# Swaps in a nanobody against an MmcQ/YjbR family protein

The surface covered by the nanobody lay across several strands and loops of its target, an MmcQ/YjbR family DNA-binding protein from Bacteroidales, and mixed aromatic side chains with basic ones. All structures and binding outcomes described here were computed, and none was measured.

Target sequence: MVIFTESLNIEEVRDYCLAKPFVTEDMPFGDGYVTFRIAGKIFCCLPLARGRIVQLKWNPDEFDDVVETYSYVCQAWHWHKRHMIQFDFDESPIPDSVVQMLIDRSYQYVKGRLTKRQKAELGL

Starting nanobody: QVQLQESGGGLVQAGGSLRLSCAASGNNVSYYSNGWYRQAPGKEREFVAAIDSNRRTKYADSVKGRFTISRDNAKNTVYLQMNSLKPEDTAVYYCASDMGEYWGQGTQVTVSS

In silico complex, binder last:
Amino acid sequence: MVIFTESLNIEEVRDYCLAKPFVTEDMPFGDGYVTFRIAGKIFCCLPLARGRIVQLKWNPDEFDDVVETYSYVCQAWHWHKRHMIQFDFDESPIPDSVVQMLIDRSYQYVKGRLTKRQKAELGL
Amino acid sequence: QVQLQESGGGLVQAGGSLRLSCAASGNNVSYYSNGWYRQAPGKEREFVAAIDSNRRTKYADSVKGRFTISRDNAKNTVYLQMNSLKPEDTAVYYCASDMGEYWGQGTQVTVSS
């Protein structure tokens, strides 16, 4: 009998985000929506009220590539086209390594776009 | 660059009303989540109200039924209508865009008993 390895769940995504340097977590609406930020800038959102969805800030120049490479990745709801991607654990199994890589790329993109003042405040 | 400018604050008696405005430049208010936050002296900033790109709204429990957030796309402006004001509503009110990535300078609201 083959035992399926479970994909990362929302709590594991949260823990993965929080393990990154300089990350803060907040609920901008009080509840039901969790954001992870570096220097106040969002890289990951968890719209908990809508299901097991992960939303990631994305380099718009790389949007076509990621959605063509991963069938489960699409434009995020309620965001500018191409600036935020999402995937839904309830729609498709997603390899843990892909989830972590997408989070890493989002984090590095947002970190790289911080202003000189923001980088200085973090010691970067 | 996104810039947010609040107006409409002031001194008002308890039970009165005020309308706050947040004029935005450098973005389109219809594309993003916009919100109002407040900070009373010696307290942490707290969420008040938000409106998303589809005009869905959220409110803090302390203001539900008294405050209404709205948006005028033609003026690129977000509003907070505050009715039945209480002394507890006294705070600096901040407009925020993109879930707090951009902030205004704040406008003082003081509610006297």

Numbering runs sequentially along each chain rather than by an antibody scheme. At the outset, the binder's CDR1 met target His80, its CDR2 and framework covered target Pro28, Phe29 and His78, and its CDR3 reached target Arg37, Lys41, Ile42 and Lys57. Each step was built on the best design so far, called the working design.

## Step 1: S53N

Binder Ser53, in CDR2, only grazed target His78. The S53N form was predicted to perform on a par with the working design and was not kept. Asparagine packed against His78, and contacts elsewhere came and went without a net benefit.

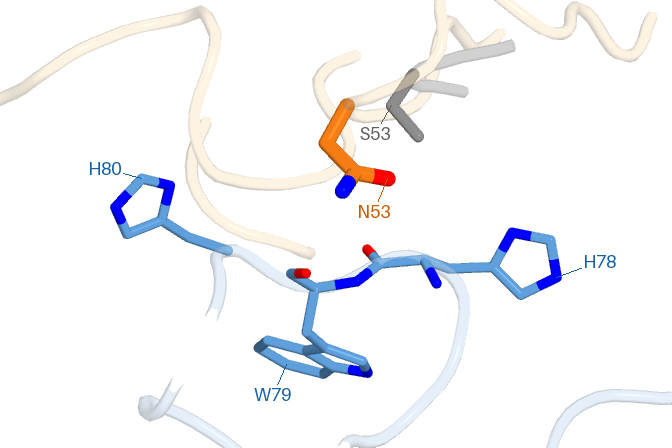
S53N, with the old side chain in gray, the new one in orange, and target His78, Trp79 and His80 in blue. Each close-up shows one of several predicted models, with close polar atoms joined by dashes; some don't hold up in repeat predictions, and the text doesn't count them.

## Step 2: S33G

Binder Ser33, in CDR1, lightly touched target Phe29. Under S33G, the modelled interaction was disfavoured, so serine stayed. No reliable pose emerged. So faint a contact hardly explains the loss, though glycine may have loosened the loop.

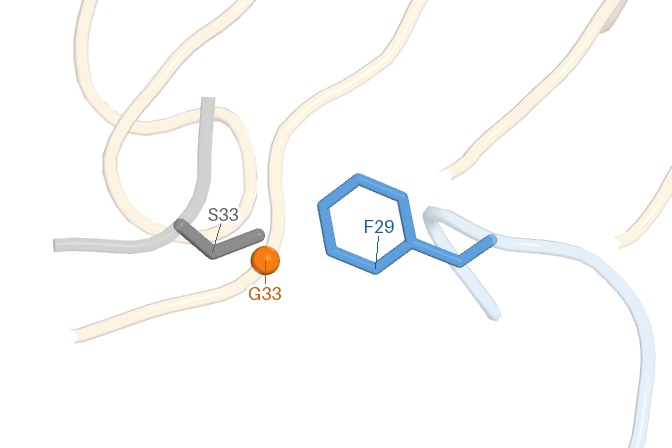
S33G beside target Phe29.

## Step 3: R56L and K58I

In CDR2, binder Arg56 sat near the like charge of target Arg50, while binder Lys58 lay against target Phe29 and formed a salt bridge with target Asp31. In the double variant, predicted recognition was better, and it became the working design.

Leu56 brushed target Tyr33, and Ile58 packed against both Phe29 and Tyr33. Relieving repulsion and offering these rings a nonpolar partner plausibly outweighed the lost salt bridge, although neither swap was tested alone.

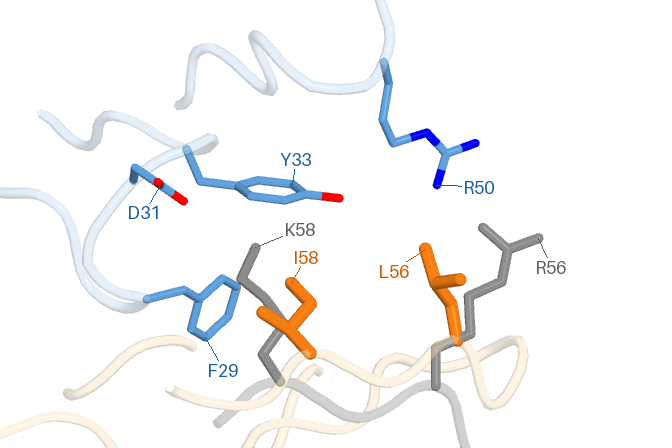
R56L and K58I with target Phe29, Asp31, Tyr33 and Arg50.

## Step 4: Y32S, S33N, N54E and G100F

These swaps spanned all three CDRs. Binder Tyr32 hydrogen-bonded to target His83, Ser33 had no steady partner, Asn54 rested on target Trp77, and Gly100 grazed target Arg37. The combined form was predicted to perform far worse than the working design and was dropped. It could not be placed with confidence, and no single swap could be blamed.

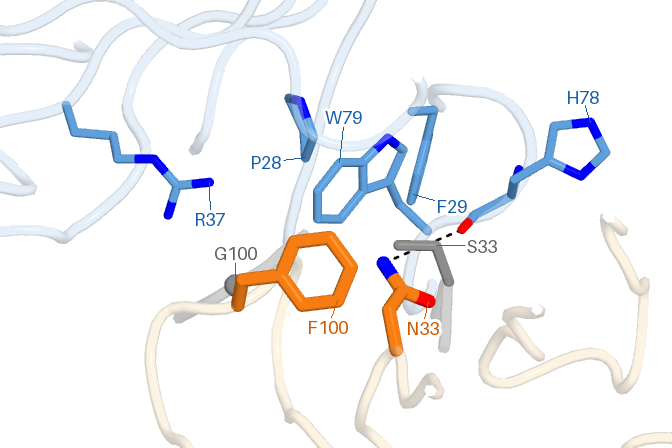
G100F and S33N with target Pro28, Phe29, Arg37, His78 and Trp79.

## Step 5: Y31T

Binder Tyr31, in CDR1, leaned on target His80. Under Y31T, the computed interaction was favoured, and the swap was carried forward. Threonine contacted target Arg82, while binder Asp98 gained a hydrogen bond to His80. Removing the bulky ring may have let the binder settle more comfortably against this target loop.

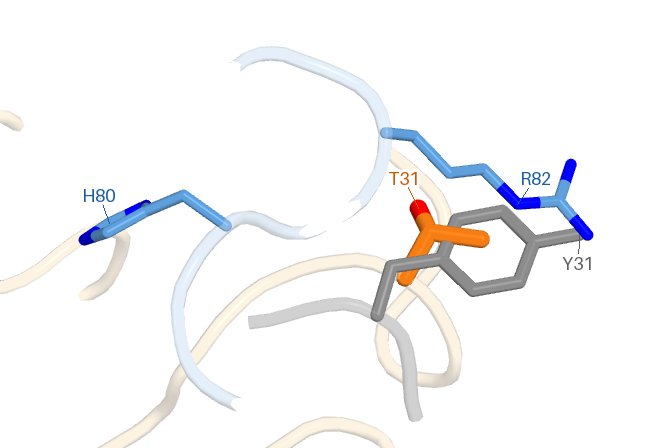
Y31T near target His80 and Arg82.

## Step 6: E101Y

Binder Glu101, in CDR3, packed against target Lys41 and Ile42, hydrogen-bonded to the Ile42 backbone and formed a salt bridge with target Lys57. In the E101Y variant, predicted recognition was far poorer, so glutamate stayed. There was no dependable pose. A large neutral ring probably could not replace the carboxylate's polar contacts on this basic patch.

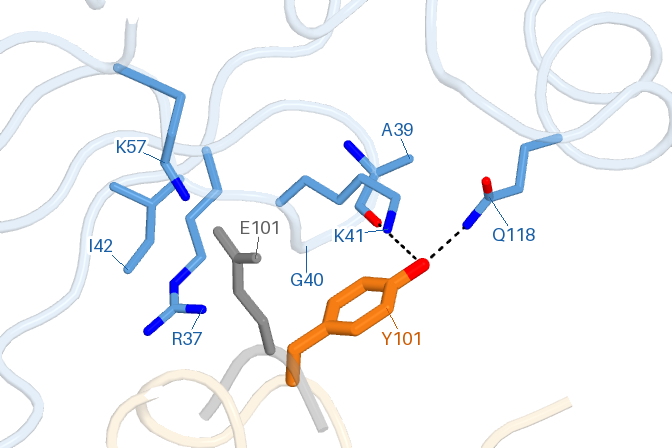
E101Y among target residues including Arg37, Lys41, Ile42 and Lys57.

## Step 7: I58E

Binder Ile58 nestled against target Phe29, Tyr33 and Trp79. The I58E form was modelled as performing far worse than the working design and was discarded. Its position on the target was unresolved. The likely cost was stripping water from a charged group to fit it among aromatic rings.

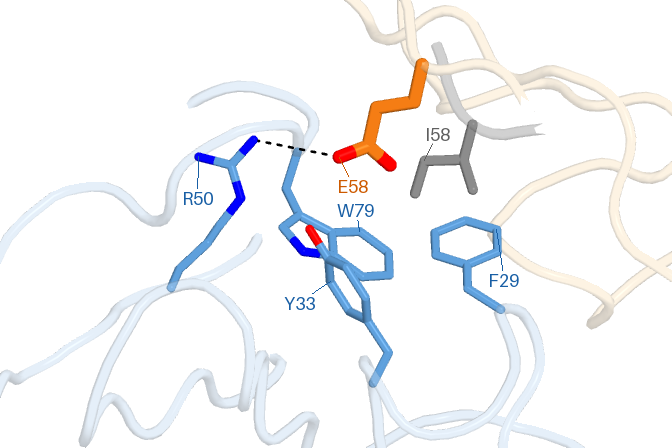
I58E with target Phe29, Tyr33, Arg50 and Trp79.

## Step 8: Y102M

Binder Tyr102, at the end of CDR3, just reached target Lys41. Under Y102M, the predicted interaction was essentially unaffected, and tyrosine was retained. Methionine made no lasting contact, while binder Asn54 gained a hydrogen bond to the backbone of target Trp77. Position 102 appeared peripheral.

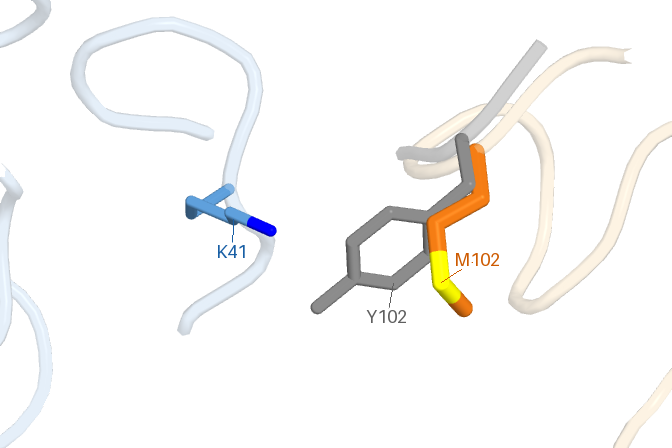
Y102M beside target Lys41.

## Step 9: D98G

Binder Asp98, in CDR3, formed a salt bridge with target Lys57 and met target His80 through packing and a hydrogen bond. In the D98G variant, computed recognition was far poorer, and the swap was rejected. No trustworthy pose was found. Glycine removed the whole side chain and may also have slackened CDR3, so the loss could not be assigned to charge.

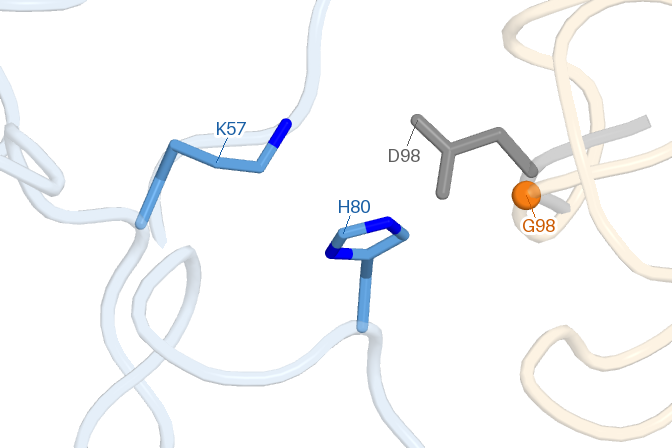
D98G with target Lys57 and His80.

## Step 10: M99Q and G100Y

Binder Met99 contacted target Pro28, Phe29, Ile42, Cys45, Trp79 and His80, and its backbone hydrogen-bonded to target Arg37, which binder Gly100 skimmed. The double form was predicted to perform far worse than the working design and was set aside.

It lacked a convincing pose. Polar glutamine may have suited the largely nonpolar pocket poorly, tyrosine may have crowded CDR3, or both.

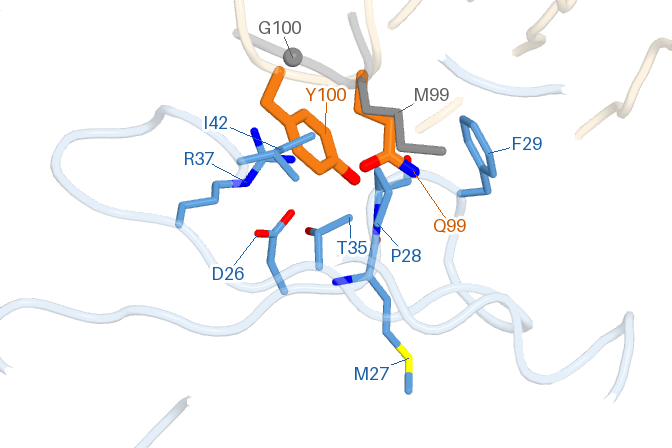
M99Q and G100Y laid onto the earlier design's pose, with target residues including Pro28, Phe29, Arg37 and Ile42.

## Step 11: I58K and E101D

Binder Ile58 touched target Phe29, Tyr33 and Trp79, and binder Glu101 engaged target Lys41, Ile42 and Lys57. Under these swaps, the modelled interaction was strongly disfavoured, and neither was kept.

Lys58 retained only Phe29, whereas Asp101 kept glutamate's partners and added a salt bridge to target Arg37. This pointed toward lost packing at position 58, though a cost from the shorter acid could not be excluded.

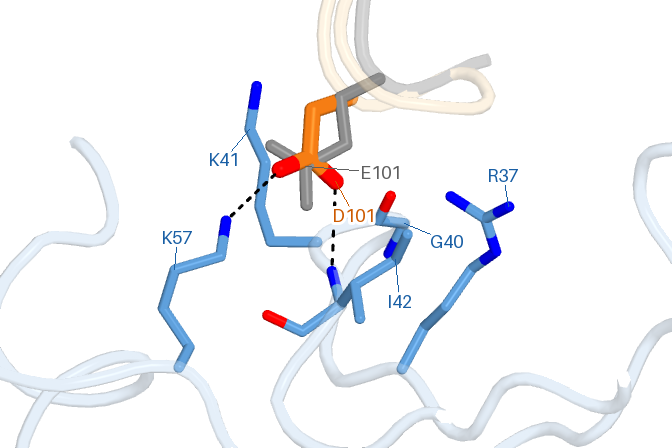
E101D with target Arg37, Gly40, Lys41, Ile42 and Lys57.

## Step 12: T31D, D52F, S53N and N54T

Binder Thr31 rested on target Arg82. In CDR2, Asp52 and Ser53 hydrogen-bonded to target His78, Asp52 and Asn54 packed against it, and Asp52 also touched target Trp79. In the combined variant, predicted recognition was better, and all four swaps entered the working design.

Binder Asp31 lay against target His80, and Phe52 against target Phe29, Tyr33 and His78. Asn53 and Thr54 both contacted His78, hydrogen-bonding to the Trp79 backbone and to His78, respectively. Adding a ring to the aromatic cluster plausibly helped, but the gain belonged to the set, and S53N alone had been neutral.

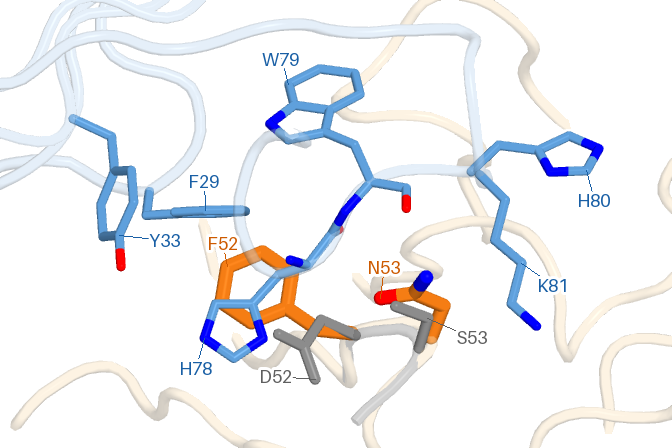
D52F and S53N with target residues including Phe29, Tyr33, His78 and Trp79.

## Step 13: D98N

Binder Asp98 by now only brushed target Ile42, Lys57 and Trp79. The D98N form was predicted to perform better than the working design and was adopted. Asparagine made the same faint contacts, which left the gain unexplained. Taken with D98G, this suggested that a small polar side chain mattered more than a negative charge.

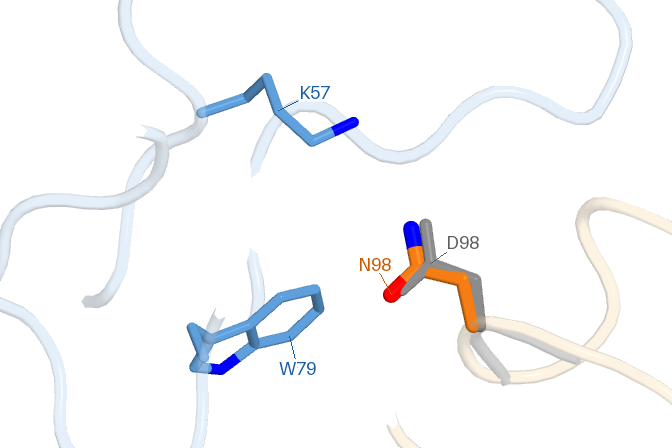
D98N near target Lys57 and Trp79.

## Step 14: G100E

Binder Gly100 made glancing contact with target Arg37. Under G100E, the computed interaction was strongly disfavoured, so glycine remained. Despite the nearby positive charge, no reliable pose resulted. Every variant replacing this glycine had fared badly, suggesting tight space or a backbone shape that other residues adopt poorly.

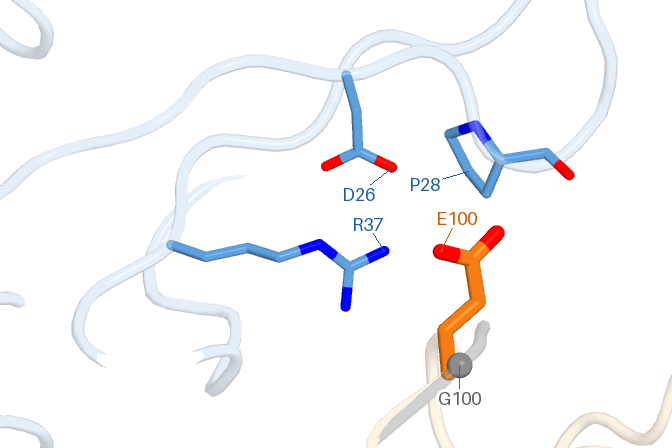
G100E laid onto the earlier design's pose, with target Asp26, Pro28 and Arg37.

## Step 15: A50F

Binder Ala50, in CDR2, sat against target Phe29. In the A50F variant, modelled recognition was far poorer, and alanine stayed. Phenylalanine still touched Phe29, but binder Phe52 and Ile58 lost target Tyr33, and binder Met99 traded target Pro28 for Tyr33. The extra bulk probably disturbed the surrounding packing.

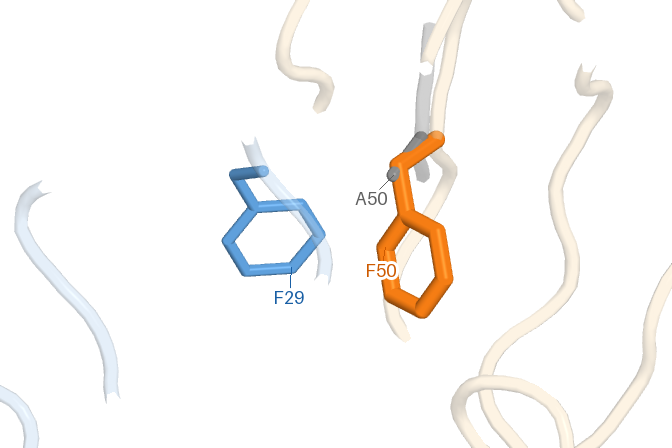
A50F beside target Phe29.

## Step 16: D31L

Binder Asp31 rested against target His80. The D31L form was expected to perform about as well as the working design and was not taken up. Leucine made the same contact, suggesting that charge mattered little here.

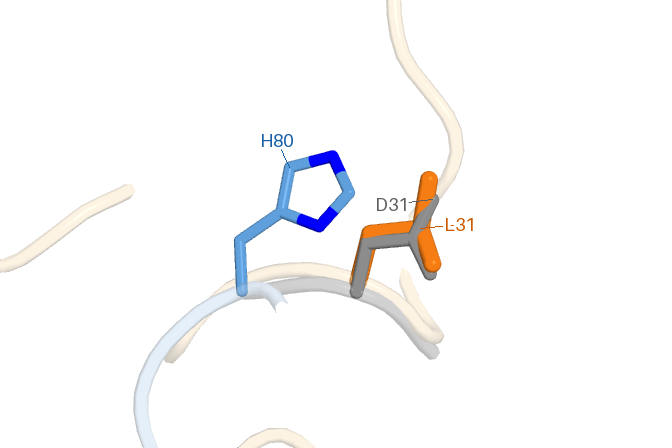
D31L beside target His80.

## Step 17: F52Y, I58L, M99L and Y102F

Binder Phe52 and Ile58 shared target Phe29 and Tyr33, with Phe52 also reaching His78. Binder Met99 contacted target Pro28, Phe29, Ile42 and Trp79, and Tyr102 grazed target Lys41. Under these swaps, the predicted interaction was disfavoured, and the working design stood.

Tyr52 and Leu58 both lost Tyr33, Leu99 added it to methionine's contacts, and Phe102 remained marginal. Side-chain shape may have mattered around the aromatic cluster, though the individual effects were not separated.

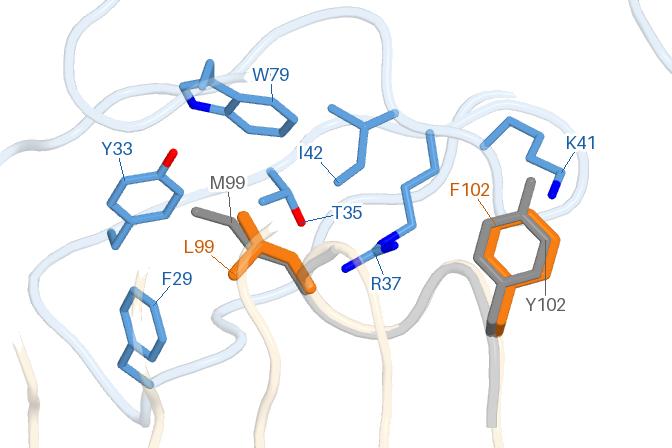
M99L and Y102F with target residues including Phe29, Tyr33, Lys41, Ile42 and Trp79.

## The final design

The best design came from step 13 and was predicted to bind far better than the start, with a confidently modelled interface. Relative to the start, it carried Y31D, D52F, S53N, N54T, R56L, K58I and D98N.

Final nanobody: QVQLQESGGGLVQAGGSLRLSCAASGNNVSDYSNGWYRQAPGKEREFVAAIFNTRLTIYADSVKGRFTISRDNAKNTVYLQMNSLKPEDTAVYYCASNMGEYWGQGTQVTVSS

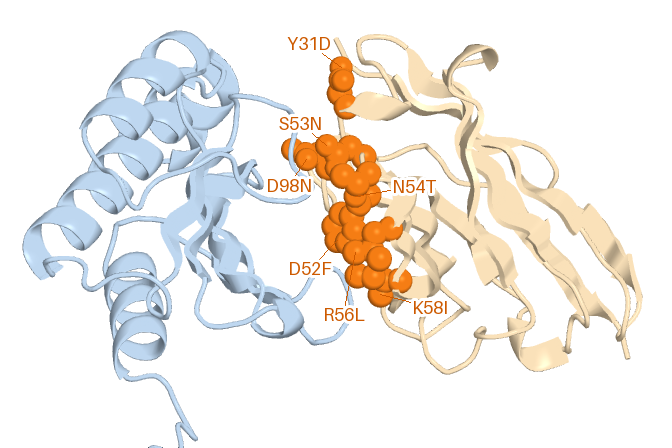
The final complex, with the target in pale blue, the binder in pale orange and side chains that differ from the start as orange spheres.

## What this target wants from a binder

The predictions favoured nonpolar packing around target Phe29, Tyr33 and Trp79, supplied by binder Phe52, Ile58 and Met99 beside a small Ala50. Framework Phe47 and Tyr37 contacted target Phe29 and Pro28, respectively, but were never varied. Polar contacts flanked this core: binder Glu101 paired with target Lys57 and the Ile42 backbone, while binder Asn53 and Thr54 hydrogen-bonded to the target loop bearing His78 and Trp79.

On the binder, the predictions also favoured glycine at 100, asparagine at 98 and, in company with Ile58, an uncharged residue at 56. Positions 31 and 102 allowed some variety. They argued against charge at 58, bulk at 50 or 100, tyrosine at 101 and glycine at 33 or 98.